Edits to a nanobody against a Streptomyces anti-sigma factor antagonist

The surface this nanobody covers is a largely hydrophobic patch, made of two helical stretches and a short loop, with polar side chains around its rim. It belongs to an anti-sigma factor antagonist from an unclassified Streptomyces. Nothing here was measured: both the structures and the outcomes are computed predictions.

Target sequence: MLRVTGELDHYTGPVLRQATEAALLDRGAGTVADLSGVQYCDSTGITVIINAHHRAEAIGTAFVIADSSPTMAELFKVLGLDQFLTCYPTVREAVAALTA

Starting nanobody: QVQLQESGGGLVQAGGSLRLSCAASGSISSTAPITWYRQAPGKQREWVATMMSLDFPVYASSVEGRFTLSRDNAKNTVYLQMNSLKPEDTAVYYCNLRQNGRQYWGQGTQVTVSS

The predicted pose of the binder on its target:
């Protein structure tokens, strides 16, 4: 489980990238990125998220999003991120999908 | 029905440049991301770059600063400008389009970078 709070931007991107890599390498049933606590996301944050998706594909592990925010969901749809990411409204639903 | 056609591959010396094209035809969503992947012999397919909607390019770290995406929306075509090419960039480059929960692939174009 990777829980993300606050801002996803140029200043926090390197830390998020490292945490995401560590979570993906700790495989298990896959990684859930809980974005429900994210208040702000810019292009750097989007880049980290899509890189995490592609990294997960490359190493053969699952990477899914838990996020109940209508604002983030609309941003993902407008950018086409919803075509890469599997998103669930709650962490419970995301975990259930990975362990089914 | 979506079809993708890659072009622009070839043989080039290290340090040189190539521009790849991915022309998409059929019923294409304005938000559909177009992605370049590459695969060298005996290696796994590697993500290279994605053109998100609103002309928002994202690059893998191995190519950032050397490769540039651009789009001609009137032609539904995405270009990958590849500069400062290295022998490690040698691969078949594939174009991919995602929409409506489906992926569509081109047949690939060979890029060979000689030392």

Numbering runs sequentially along each chain, with no antibody scheme. Each mutant is built on and compared with the current lead, which at first is the starting nanobody.

The first mutant is p.Pro33Lys in CDR1, where the proline rests against target Gly80, Gln83 and Phe84. It is predicted to bind far more weakly, with no reliable placement on the target. A long, charged chain probably suits this close, partly aromatic site poorly.

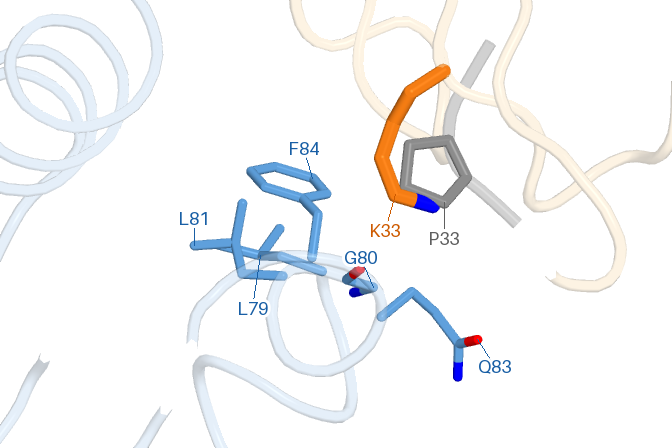
Close-up of p.Pro33Lys near target Gly80, Gln83 and Phe84, with the old side chain gray, the new one orange and target residues blue. Each close-up shows one of several predicted models, with close polar atoms joined by dashes; only those that persist from model to model count as bonds in the text.

Next is p.Tyr59Asn, at a CDR2 tyrosine that grazes target Asn51. Predicted affinity stays about the same, and the edit is not kept. Asparagine grazes the same residue and nearby contacts shift a little, suggesting that the ring contributes little.

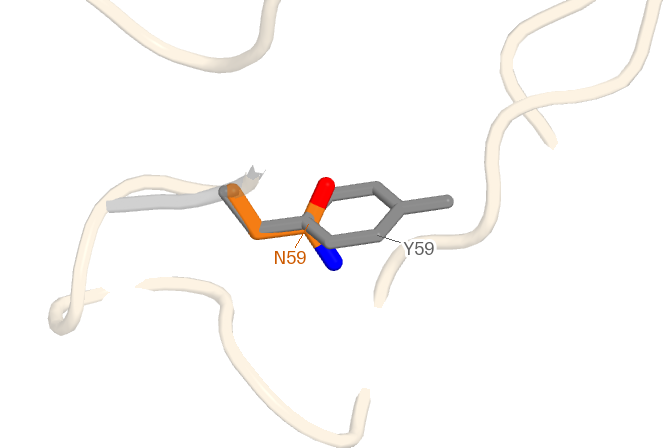
Close-up of p.Tyr59Asn, with no target residue near enough to draw.

In CDR3, p.Gly101Leu replaces a glycine whose backbone hydrogen-bonds to target Gln83. The edit is predicted to be harmless but no improvement, so glycine stays. Leucine keeps the bond and leans on Gln83, apparently gaining little from that polar neighbor.

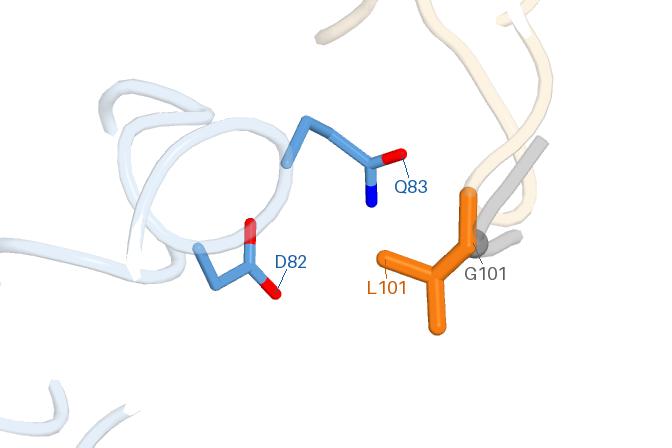
Close-up of p.Gly101Leu beside target Asp82 and Gln83.

One mutant combines p.Met52Val, p.Val58Ile and p.Arg98Met. In CDR2, Met52 touches target Leu79, Leu81 and Phe84, and Val58 touches target Thr47 and Ile50. The CDR3 arginine meets target Gln83 and Phe84 and forms a salt bridge with Glu57. The set is predicted to destabilize the complex severely, leaving no dependable pose. Valine may lack methionine's reach, but the edits cannot be separated.

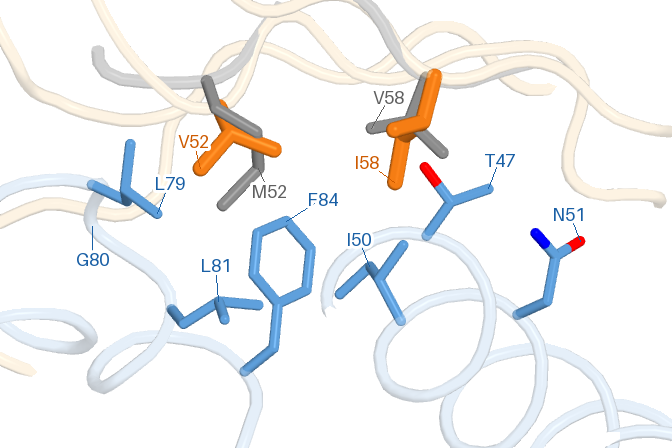
Close-up of p.Met52Val and p.Val58Ile near target Thr47, Ile50, Leu79 and Phe84.

Then come p.Thr35Asn, p.Leu54Ile and p.Phe56Asn. Thr35 in CDR1 brushes target Phe84. In CDR2, Leu54 brushes target Val78 and Leu79, and Phe56 covers target Ser43, Ile46 and Leu79. Predicted affinity decreases sharply, and the binding mode is uncertain. Losing the ring over hydrophobic side chains is one plausible cause.

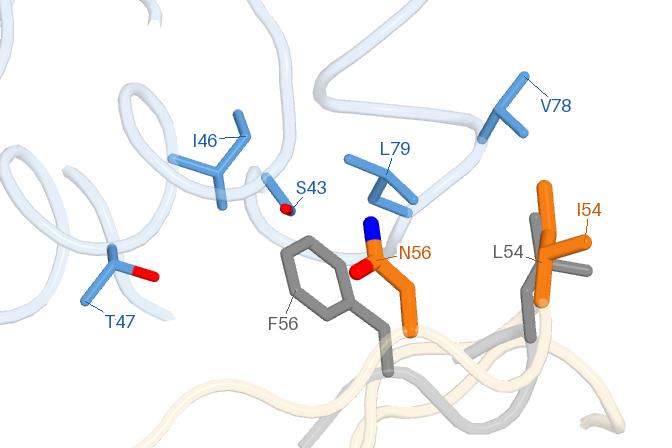
Close-up of p.Phe56Asn and p.Leu54Ile near target Ile46, Val78 and Leu79.

Another mutant joins p.Leu54Ile with p.Thr50Gln and p.Gln99Tyr. Leu54 has those same light contacts, Thr50 in CDR2 sits against target Phe84, and Gln99 in CDR3 skims target Gln83. This mutant is predicted to bind more tightly and becomes the current lead, with all three edits carried forward.

Gln50 keeps the Phe84 contact and hydrogen-bonds to target His54, Ile54 settles against target Leu79, and Tyr99 remains marginal. The binder's Met52 trades target Leu81 for Ile50, while its Ser53 loses a bond to target Val78 and its Val58 leaves target Thr47. Glutamine's longer polar reach and isoleucine's closer fit could both help, though neither is isolated.

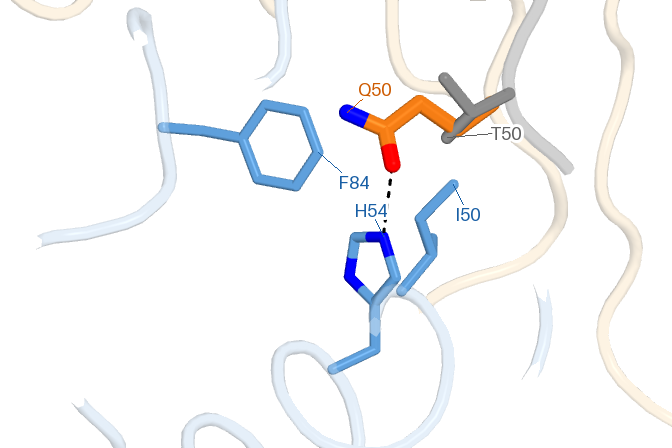
Close-up of p.Thr50Gln with target Ile50, His54 and Phe84.

The next edits are p.Ser53Asn, p.Tyr59Phe and p.Arg98Phe. Ser53 in CDR2 lies against target Leu79 and hydrogen-bonds to its backbone, Tyr59 grazes target Asn51, and Arg98 contacts target Glu57 and Phe84. The mutant is predicted to bind much worse and finds no convincing pose. Asparagine may be too large for serine's close approach, though the other edits could contribute.

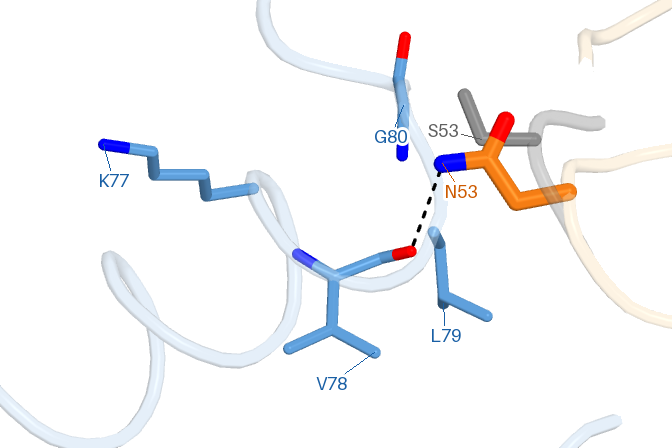
Close-up of p.Ser53Asn beside target Val78, Leu79 and Gly80.

On its own, p.Met52Phe changes the side chain nestled among target Ile50, Leu79 and Phe84. It is predicted to be very harmful, with no trustworthy complex emerging. Both residues are hydrophobic, so shape is the likely issue: methionine can bend where a ring cannot.

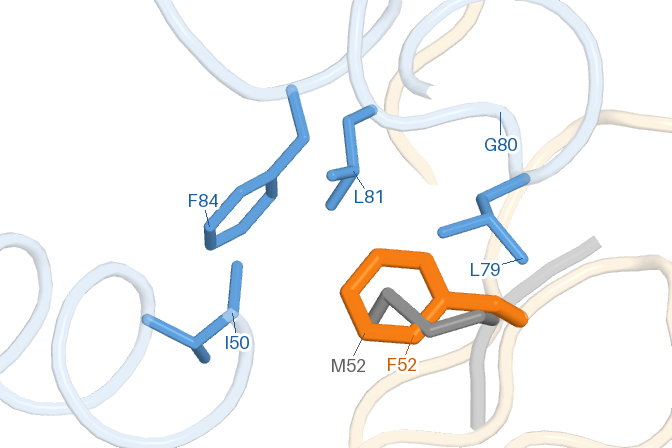
Close-up of p.Met52Phe among target Ile50, Leu79, Leu81 and Phe84.

Now p.Pro33Leu comes with p.Gln50Thr and p.Pro57Ile. Pro33 touches target Gly80, Gln83 and Phe84, Gln50 touches target His54 and Phe84, and Pro57 in CDR2 has no consistent partner. Predicted affinity falls steeply, and the placement is unreliable. Thr50 was tolerated at the start, so suspicion falls more on the lost prolines, which may shape their loops.

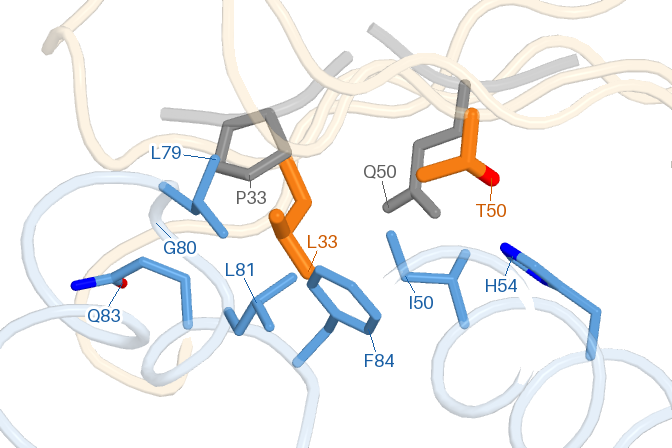
Close-up of p.Pro33Leu and p.Gln50Thr near target His54, Gly80, Gln83 and Phe84.

The combination p.Pro33Phe, p.Phe56Asn and p.Tyr59Trp alters that same CDR1 proline, the ring over target Ile46 and Leu79, and the tyrosine near target Asn51. It is predicted to bind far more weakly, without a credible pose. Crowding at binder position 33 or lost hydrophobic cover at 56 could explain it.

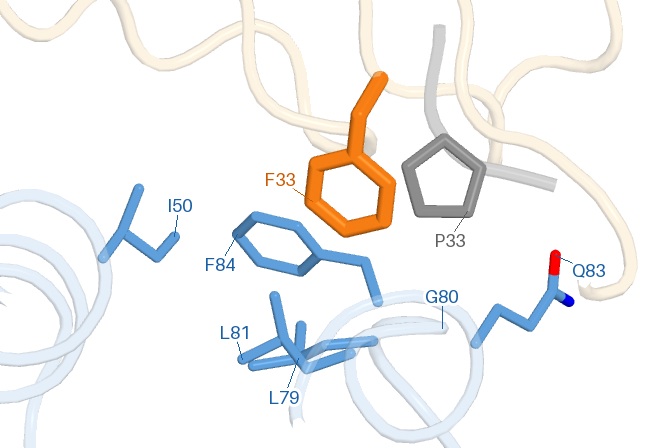
Close-up of p.Pro33Phe near target Gly80, Gln83 and Phe84.

Next are p.Thr35Phe, p.Phe56Tyr and p.Tyr99Ser. Thr35 now brushes target His54, Phe56 covers target Ser43, Ile46 and Leu79, and Tyr99 skims target Gln83. Together they are predicted to destabilize the complex greatly.

Phe35 meets target His54 and Phe84, Tyr56 hydrogen-bonds to target Thr47 and the Ser43 backbone, and Ser99 stays marginal. However, Tyr56 and Ser53 no longer nestle against target Leu79, and Gln50 loses target Phe84. The new contacts may be displacing more useful ones.

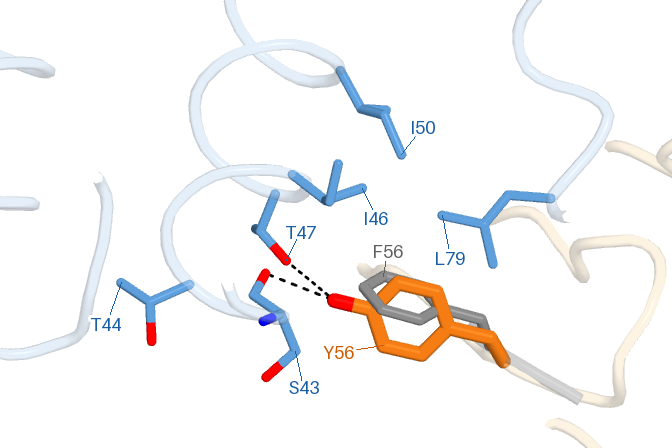
Close-up of p.Phe56Tyr with target Ser43, Ile46, Thr47 and Leu79.

With p.Pro33Phe, p.Met52Leu and p.Arg98Phe, all three replaced residues are neighbors of target Phe84. The mutant is predicted to bind far worse, and its pose is unresolved. Added bulk around that ring may be responsible, but no single edit can be blamed.

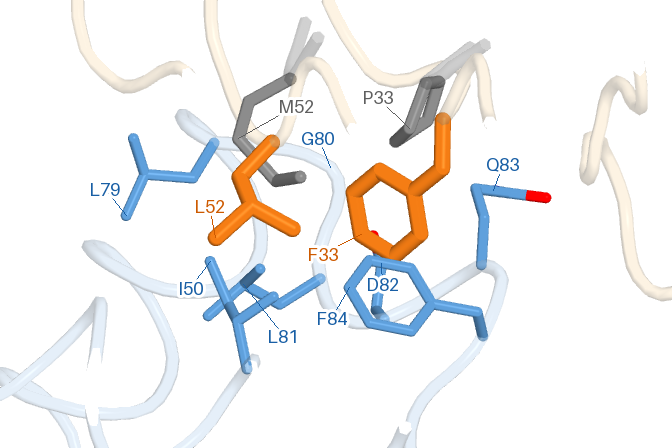
Close-up of p.Pro33Phe and p.Met52Leu around target Leu79, Gly80 and Phe84.

In CDR2, p.Ser53Asn, p.Ile54Asn and p.Phe56Tyr change residues that all touch target Leu79. Predicted affinity decreases greatly, with no reliable docking. Surrounding a leucine with more polar groups probably suits it poorly.

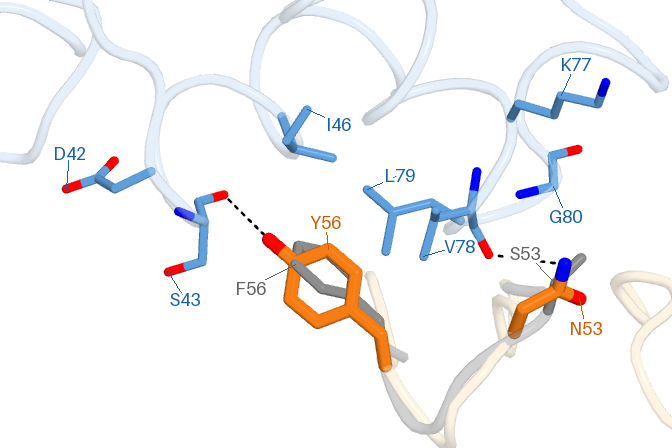
Close-up of p.Phe56Tyr and p.Ser53Asn near target Ser43, Ile46 and Leu79.

The single edit p.Arg98Lys replaces the arginine that pairs with target Glu57 and lies against Phe84. It is predicted to bind better, and this mutant becomes the current lead. Lysine keeps the Phe84 contact but loses the salt bridge, while the binder's framework Tyr37 now rests against Glu57. The slimmer side chain may let this edge fit more closely.

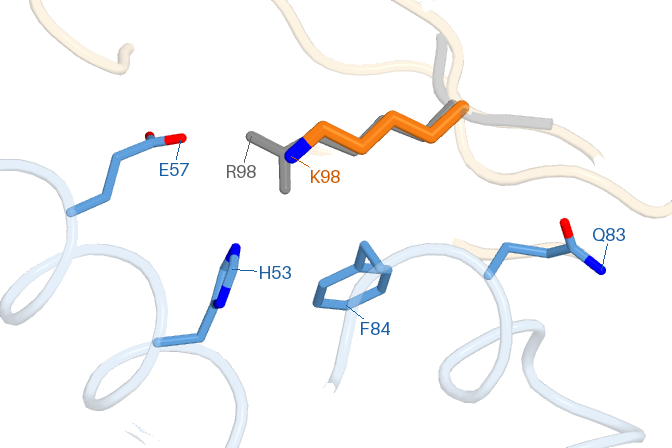
Close-up of p.Arg98Lys near target Glu57, Gln83 and Phe84.

With p.Pro33Val, the proline against target Gly80, Gln83 and Phe84 becomes a residue of similar size. This is predicted to be strongly harmful. Valine touches the same partners, but binder Tyr37 loses target Glu57 and binder Met52 shifts from target Leu79 to Leu81. Since size is hardly changed, proline's hold on the backbone may be what matters.

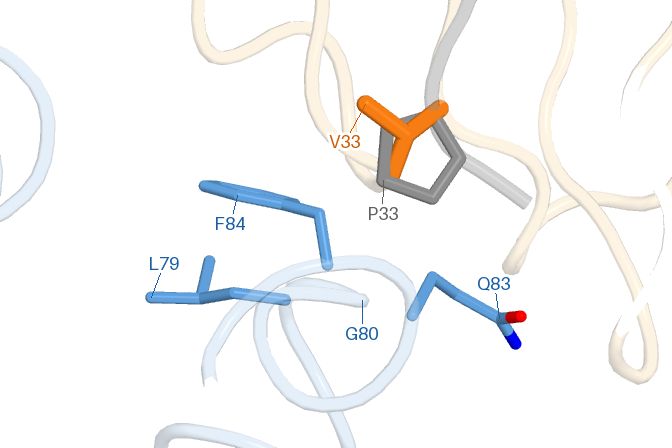
Close-up of p.Pro33Val with target Gly80, Gln83 and Phe84.

Next, p.Thr35Trp replaces the threonine that brushes target His54. It is predicted to bind much more weakly, and no firm pose results. Light contact evidently need not mean spare room, and tryptophan probably overfills the space.

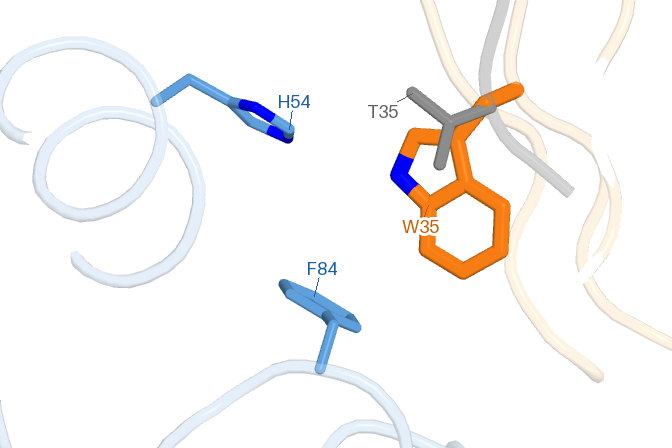
Close-up of p.Thr35Trp near target His54 and Phe84.

The edit p.Ile54Gln changes a side chain now resting on target Val78 and Leu79. Predicted affinity drops sharply. Glutamine touches both, but binder Met52 loses Leu79. An amide is likely a poor match for these aliphatic neighbors, even though the contacts persist.

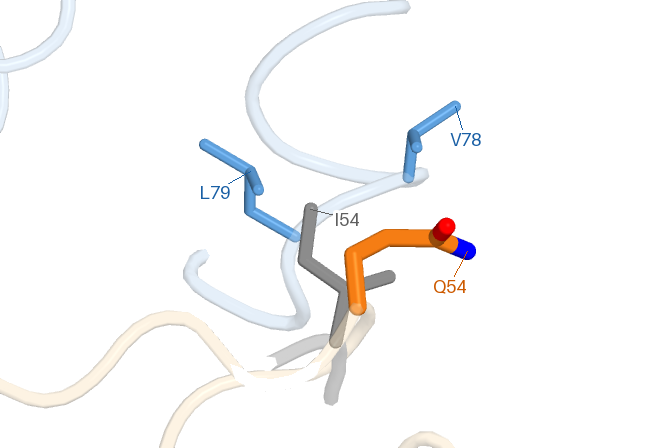
Close-up of p.Ile54Gln against target Val78 and Leu79.

Then come p.Thr31Phe, p.Ile54Leu and p.Val58Pro. Thr31 in CDR1 has no stable contact, Ile54 touches target Val78 and Leu79, and Val58 touches target Ile50. The mutant is predicted to bind much worse, with its placement in doubt. Leu54 was tolerated at the start, so the new ring or a proline distorting the strand is the likelier cause.

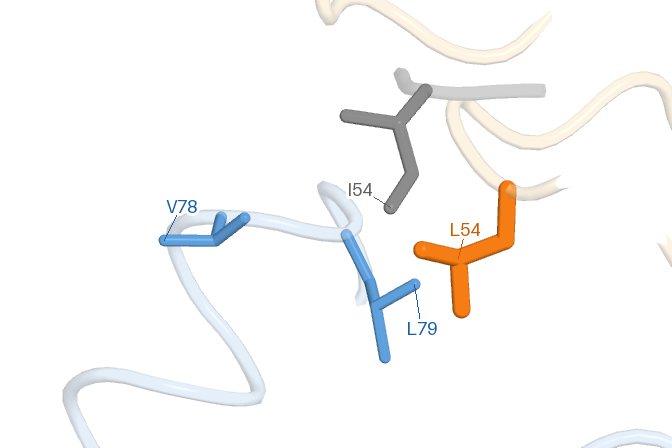
Close-up of p.Ile54Leu beside target Val78 and Leu79.

Another mutant carries p.Thr31Trp, p.Gln50Met and p.Ser53Pro. Thr31 has no regular partner, Gln50 meets target His54 and Phe84, and Ser53 bonds to the target's Leu79 backbone. The set is predicted to destabilize the complex severely.

Trp31 only skims target Gly80 and Gln83, Met50 touches target Ile50 and Phe84, and Pro53 meets target Gly80. Lys98 gains a salt bridge to target Glu57, but Pro33 loses target Gln83 and Phe84. The hydrogen bonds from binder positions 50 and 53 also vanish, a plausible cost of side chains unable to replace them.

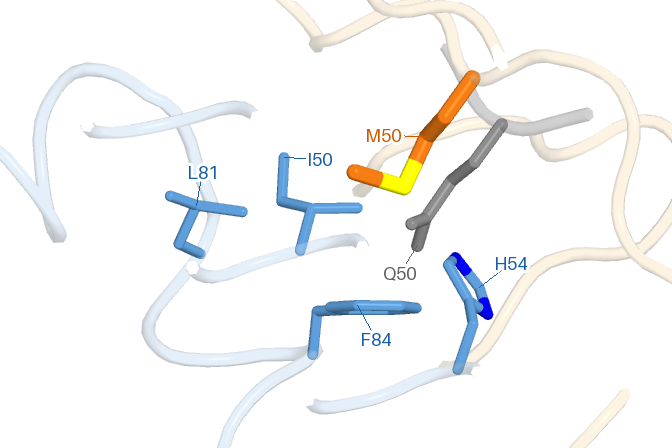
Close-up of p.Gln50Met with target Ile50, His54 and Phe84.

The best design overall carries p.Thr50Gln, p.Leu54Ile, p.Arg98Lys and p.Gln99Tyr. It is predicted to bind far better than the start, with a confidently modelled interface.

Final nanobody: QVQLQESGGGLVQAGGSLRLSCAASGSISSTAPITWYRQAPGKQREWVAQMMSIDFPVYASSVEGRFTLSRDNAKNTVYLQMNSLKPEDTAVYYCNLKYNGRQYWGQGTQVTVSS

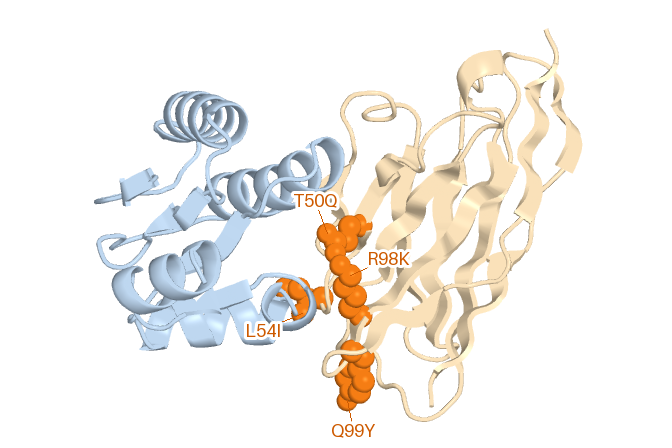
The whole final complex, with the target pale blue, the binder pale orange and side chains that differ from the start as orange spheres.

The predictions favor closely fitting hydrophobic cover for target Ile46, Ile50, Val78, Leu79 and Phe84. On the binder, that means proline at 33, flexible methionine at 52 and an aliphatic residue at 54, with Phe56 and Val58 retained, though those two are never edited alone. Polar contacts complete the modelled interface: Ser53 bonds to the target's Leu79 backbone, Gln50 to target His54, Tyr37 to target Glu57 and the Asn100 backbone to target Gln83. At 98, lysine is favored over arginine even without the salt bridge, while 59 and 101 tolerate the single edits tried. The predictions argue against replacing Pro33, adding large rings at 35 or 52, or making 54 polar, and they give no reason to assume that an extra contact means tighter binding.